User: The target is urease subunit gamma from Corynebacterium glutamicum.

Target sequence: MHITPREQEKLMIVVAADLARRRKDRGLKLNHPEAVALITYELIEGARDGRTVADLMSWGSTILTRDDVLEGIPEMIPDIQVEATFDDGTKLVTVHNPIR

Starting nanobody sequence: EVQLVESGGGLVQPGGSLRLSCAASGRTFGIDVMAWYRQAPGKGRELVAGINSDDFTRYADSVKGRFTISRDNAKNTLYLQMNSLRPEDTAVYYCVALEPDPSPPTVSTSNFKVYWGQGTLVTVSS

The predicted pose of the binder on its target:
Amino acid sequence: MHITPREQEKLMIVVAADLARRRKDRGLKLNHPEAVALITYELIEGARDGRTVADLMSWGSTILTRDDVLEGIPEMIPDIQVEATFDDGTKLVTVHNPIR
Amino acid sequence: EVQLVESGGGLVQPGGSLRLSCAASGRTFGIDVMAWYRQAPGKGRELVAGINSDDFTRYADSVKGRFTISRDNAKNTLYLQMNSLRPEDTAVYYCVALEPDPSPPTVSTSNFKVYWGQGTLVTVSS
């Protein structure tokens, strides 16, 4: 089975989020790409779990707090927008000010 | 805009060792995760090992304890030390890099850019 570029990107996002989670679990603050990866991954998995777009848009701002990230990171991420697959199709999820 | 060039592959006997290198060049500032993937004949590509900018690592179960991923940030070079090689490790090994999309305010389904090297062949045989 050949993995398409899109499938390869998803696998790499899983790896990135896993490594960010390991850092967070050790009580260490996340940098910019780690924070983006973790939030992105959680939104994608939430869609697969059957959560609605509205639910994910609200919940997405609770995944990481300012204490979870290095100083300045919340301001570097004003929005996260993810095209995620739901039971009824592919939809856009936008989380404004995801780190509060 | 990021180029990845692998080296260090070759023919080695079972139980032997090889060290793969991957030089990253171009606009490398934003790369977070680098990884090695491999593709054996007739098989799909599989993750071998990954490392992020903070040196946190992940290994496939099949290589744990035998392979070590490492990274020299000053040289933008990724390494894979492969010890105790087995015939089933025979594959083309690919260097892969993941970069967050720098295009604010939108972080879409293409939130990341993935760059692949050309691959380097490792053959483990008597």

Advisor: Every structure and binding effect here is a computed estimate, plausible but unmeasured.

User: What impact does P105Y have on binding strength?

Advisor: Predicted strength is about the same, so the start remains the running best. Pro105, in the binder's CDR3 loop, has no stable partner, and tyrosine only grazes target Gln81, apparently burying too little of its ring to matter.

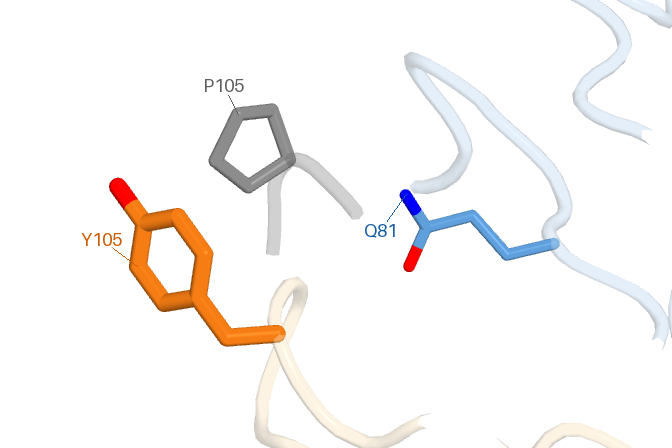
P105Y near target Gln81, with the old binder overlaid on the new pose, the old side chain gray, the new one orange and the target residue blue. These views use one predicted model apiece and draw its polar contacts as dashes; the discussion ignores those that don't recur across predictions.

User: P105K/T109L would impair recognition of the target. True?

Advisor: Not true; predicted recognition stays steady, and neither mutation is kept. In CDR3, Lys105 rests against target Gln81, while Leu109 still touches target Glu83 but lacks threonine's hydrogen bond to it. These changes may cancel, or both may be unimportant.

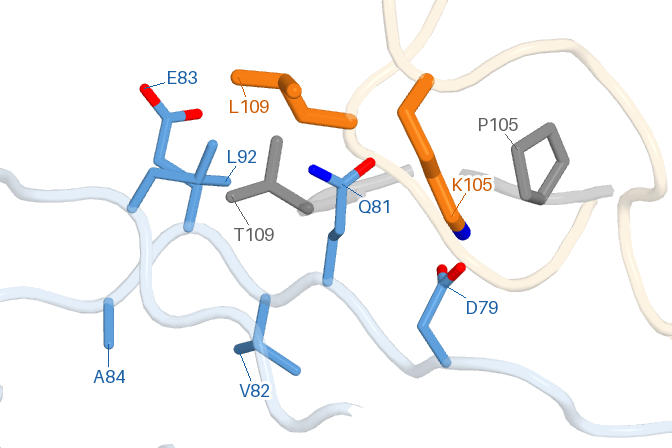
P105K/T109L with target residues including Asp79, Gln81 and Glu83.

User: Label T106H as gain, loss or neutral for binding.

Advisor: Neutral, as modelled, so Thr106 stays. Threonine and histidine alike only brush target Gln81 from this CDR3 position, and contacts shift elsewhere without a net benefit.

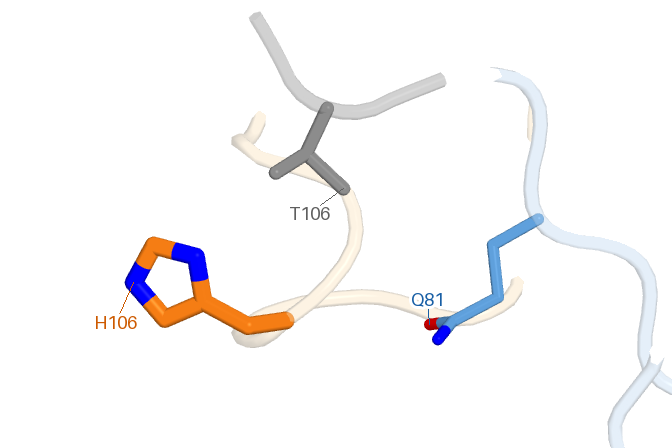
T106H near target Gln81, with the old binder overlaid on the new pose.

User: How does V96K/F112I alter recognition?

Advisor: Predicted recognition worsens greatly, and the pair is dropped. In the running best, CDR3's Val96 lies against target Met12, and its Phe112 against target Ile13, Val36 and Ala37. The mutant cannot be placed reliably. A charge beside methionine and the loss of an aromatic ring could each disrupt hydrophobic packing, but this design cannot separate them.

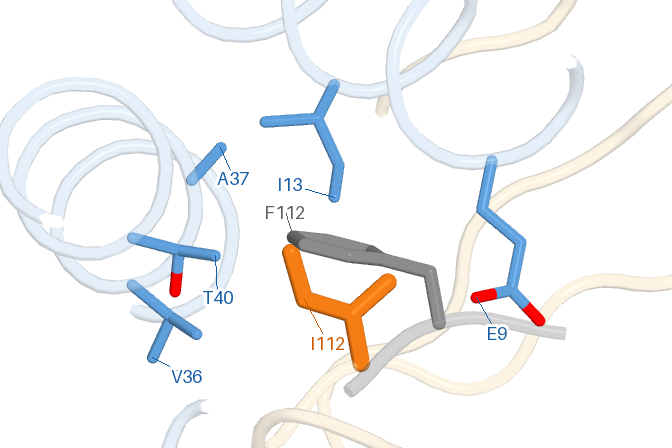
F112I with target Glu9, Ile13, Val36, Ala37 and Thr40.

User: Identify the impact of F56D on binding strength.

Advisor: Predicted strength increases, making this the running best. In CDR2, Phe56 lies against target Leu19, Arg22, Arg23 and Arg26. Aspartate instead forms salt bridges with Arg23 and Arg26. Matching this positive patch seems to outweigh both the lost ring and the nearby negative charge of target Glu34.

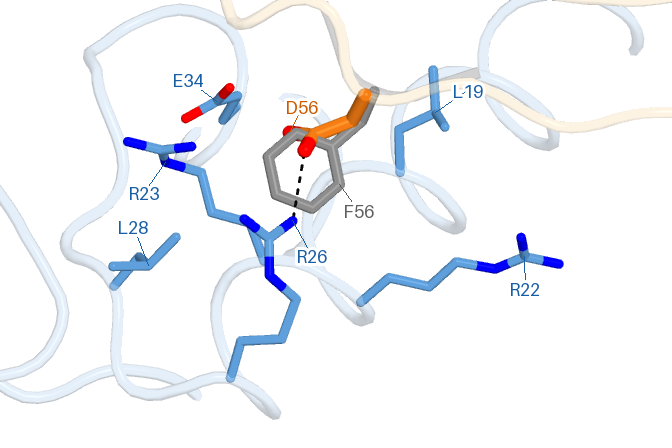
F56D with target residues including Arg22, Arg23, Arg26 and Glu34.

User: T109V would impair recognition. Is that so?

Advisor: No, recognition is expected to hold steady, and the running best is unchanged. Binder Thr109 now hydrogen-bonds to target Arg6. Valine, similar in size but lacking the hydroxyl, gives up that bond and nestles among target Arg6, Glu9, Lys10, Ile13 and Ile44. With binder Tyr37 also losing its hydrogen bond to the backbone of target Leu11, the trade appears even.

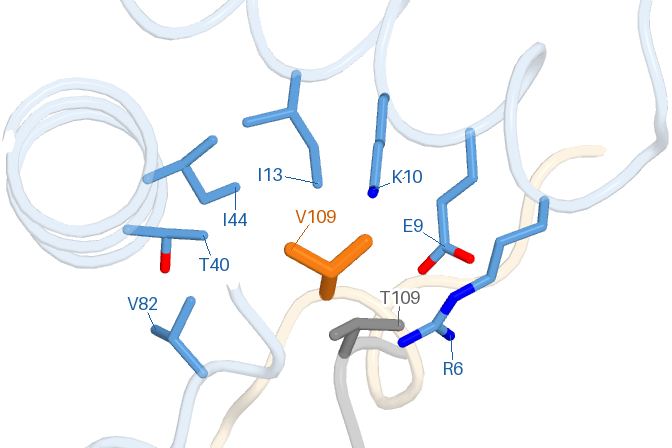
T109V with target residues including Arg6, Glu9, Lys10, Ile13 and Ile44.

User: Is F112W a gain, a loss or neutral?

Advisor: A predicted gain, carried forward with F56D. Binder Trp112 meets the same target residues as phenylalanine: Ile13, Val36 and Ala37. Its larger ring probably fills this hydrophobic surface between helices more fully. Nearby, binder Val107 picks up contact with target Val36.

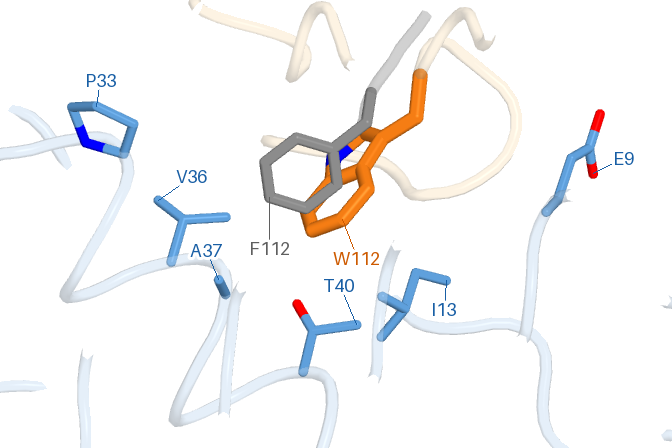
F112W with target residues including Ile13, Pro33, Val36 and Ala37.

User: How does R58I/P105G change the way the binder recognises the target?

Advisor: Computed recognition improves, and both mutations join the running best. CDR2's Arg58 forms a salt bridge with target Asp18 but sits near the like charge of target Arg22. Isoleucine lies along target Val15, Asp18, Leu19 and Arg22, plausibly replacing mixed electrostatics with nonpolar packing. In CDR3, Pro105 has a backbone hydrogen bond to target Asp79, whereas the more flexible glycine only skims target Pro78 and Asp79. Neither mutation appears alone, so the credit belongs to the pair.

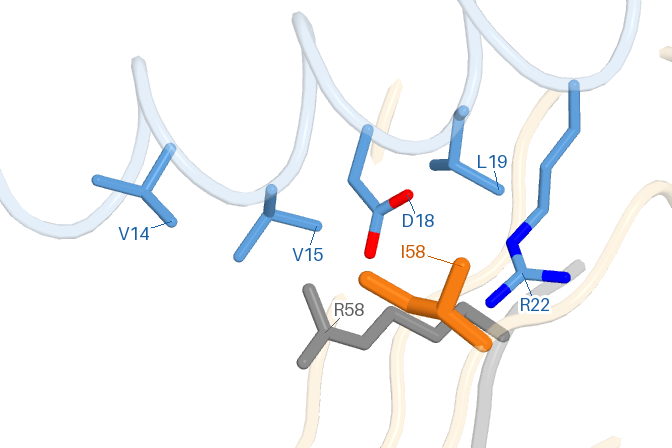
R58I with target Val14, Val15, Asp18, Leu19 and Arg22.

User: What does D55G/W112F do to binding strength?

Advisor: Predicted strength falls sharply, so the pair is discarded. Binder position 55, in CDR2, has no lasting target contact as either residue. At binder position 112, phenylalanine keeps target Ile13 and Val36 but loses Pro33 and Ala37. That fits the earlier advantage of tryptophan, though glycine might also loosen CDR2.

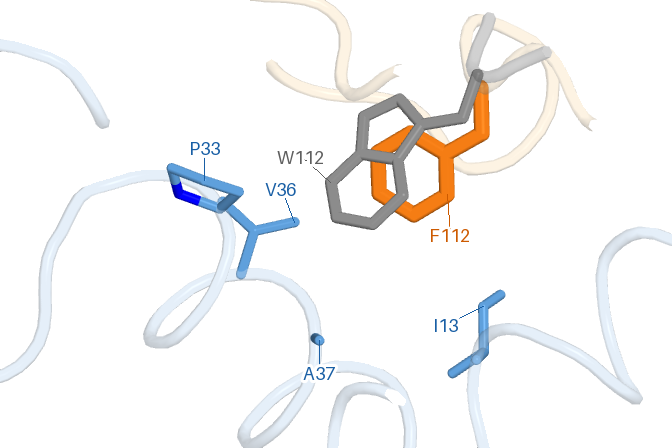
W112F with target Ile13, Pro33, Val36 and Ala37.

User: True or false: S103Y would impair recognition.

Advisor: True, though the predicted impairment is slight, and Ser103 stays. Neither side chain engages the target steadily from this CDR3 position, so the contacts offer no clear explanation.

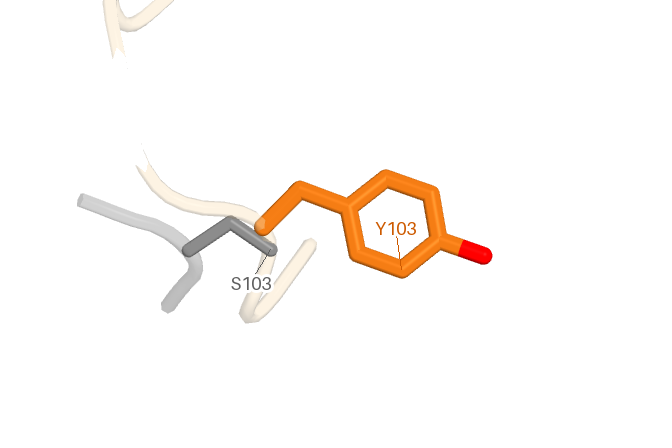
S103Y, with no target residue near enough to be drawn.

User: Classify G50L as gain, loss or neutral.

Advisor: A large predicted loss, so Gly50 is retained. This CDR2 glycine sits just within reach of target Val15 and Leu19. With leucine, no dependable binding arrangement emerges, which suggests there is no room for a bulky side chain against that helix, even a hydrophobic one.

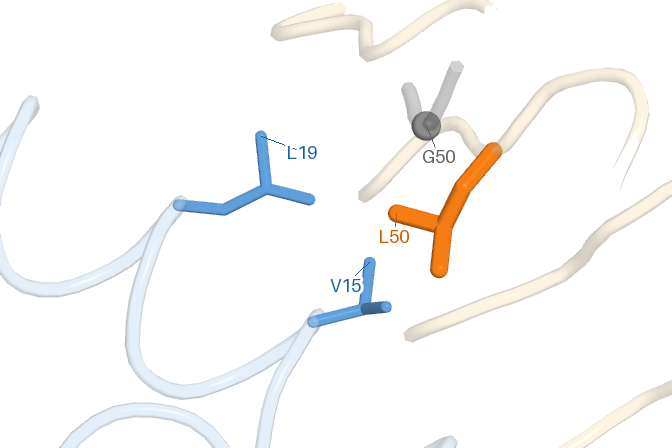
G50L with target Val15 and Leu19.

User: How does D32N affect recognition?

Advisor: Modelled recognition improves, giving a new running best. In CDR1, aspartate and asparagine both make only glancing contact with target Pro33, so the contacts don't explain the gain. Binder Asp32 does approach target Glu34 in some earlier designs, so relief of charge repulsion is one possibility.

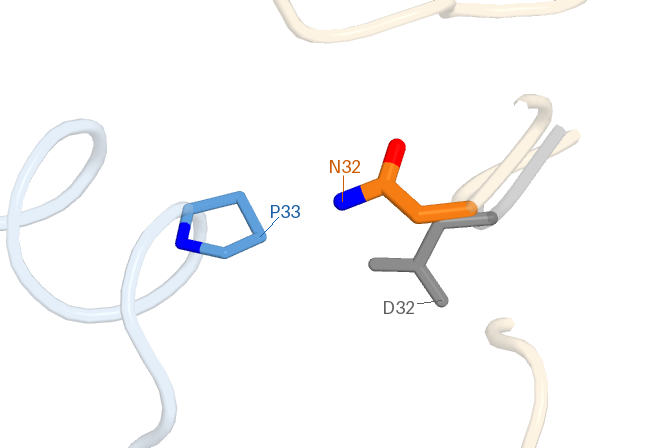
D32N with target Pro33.

User: What is the impact of T109L/W112F on binding strength?

Advisor: Computed strength decreases greatly, and the running best stands. Binder Thr109 here hydrogen-bonds to target Glu9, a bond that leucine gives up while touching target Lys10 and Ile13. Binder Phe112 again misses target Pro33 and Ala37. Earlier designs tolerate leucine or valine at 109, so the smaller ring is the likelier cause, although it isn't isolated here.

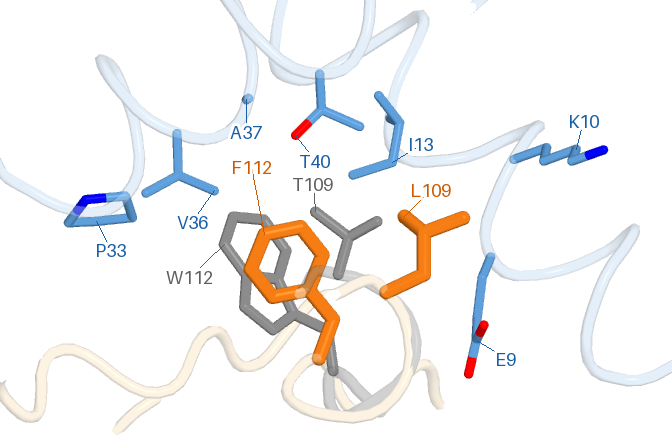
T109L/W112F with target residues including Glu9, Lys10, Ile13, Pro33 and Ala37.

User: A35K would impair recognition of the target. True?

Advisor: True; predicted recognition is severely impaired, and Ala35 stays. This small CDR1 residue fits against target Met12 and Val15, whereas the lysine design has no trustworthy placement. A long, charged side chain probably cannot be accommodated on that close, nonpolar surface.

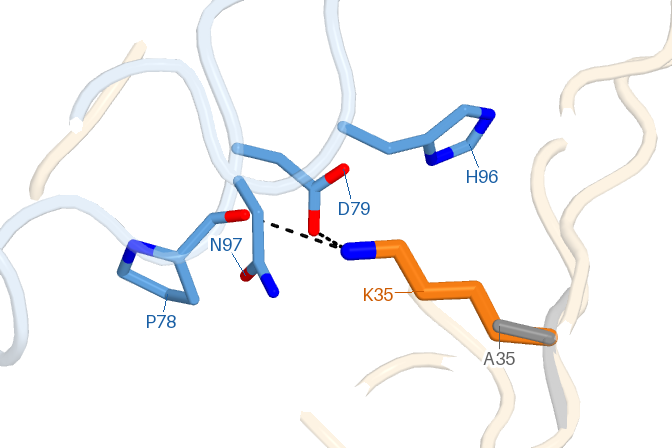
A35K with target Pro78, Asp79, His96 and Asn97, the old binder overlaid on the new pose.

User: Which design is best overall?

Advisor: The one carrying D32N/F56D/R58I/P105G/F112W. It is predicted to bind far better than the start, and its interface is modelled with confidence.

Its sequence: EVQLVESGGGLVQPGGSLRLSCAASGRTFGINVMAWYRQAPGKGRELVAGINSDDDTIYADSVKGRFTISRDNAKNTLYLQMNSLRPEDTAVYYCVALEPDPSPGTVSTSNWKVYWGQGTLVTVSS

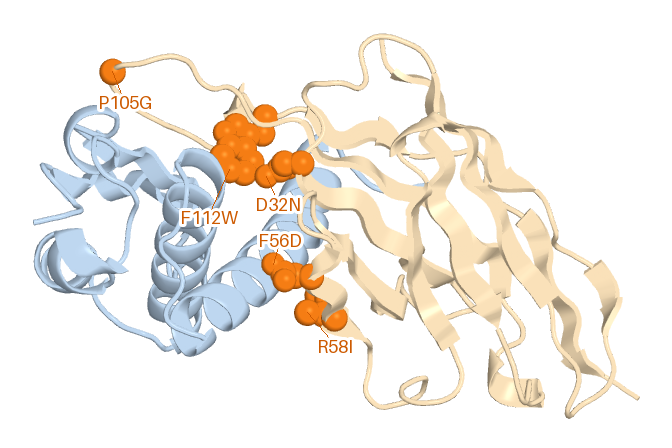
The whole final complex, with the target pale blue, the binder pale orange and side chains that differ from the start as orange spheres.

User: What does this target want from a binder?

Advisor: The predictions favor nonpolar cover for the target helix bearing Met12, Val15 and Leu19, supplied by binder Val33, Ala35, Tyr37, Leu47, Val96 and Leu98. Binder Ile58 extends that cover and is favored together with Gly105. At binder position 112 they favor tryptophan, spanning target Ile13, Pro33, Val36 and Ala37, and at 56 an aspartate facing target Arg23 and Arg26. Neutral asparagine is preferred to aspartate at binder position 32, for uncertain reasons.

Binder Val107 adds backbone hydrogen bonds to the target strand at Asp79 and Gln81, while larger side chains at binder positions 105 and 106, or nonpolar ones at 109, bring no predicted benefit. In the binder, the predictions argue against bulk at Gly50, lysine at Ala35 and, mildly, tyrosine at Ser103. On the evidence of paired mutations, they also caution against shrinking residue 112, and possibly against a charge at Val96 or glycine at Asp55.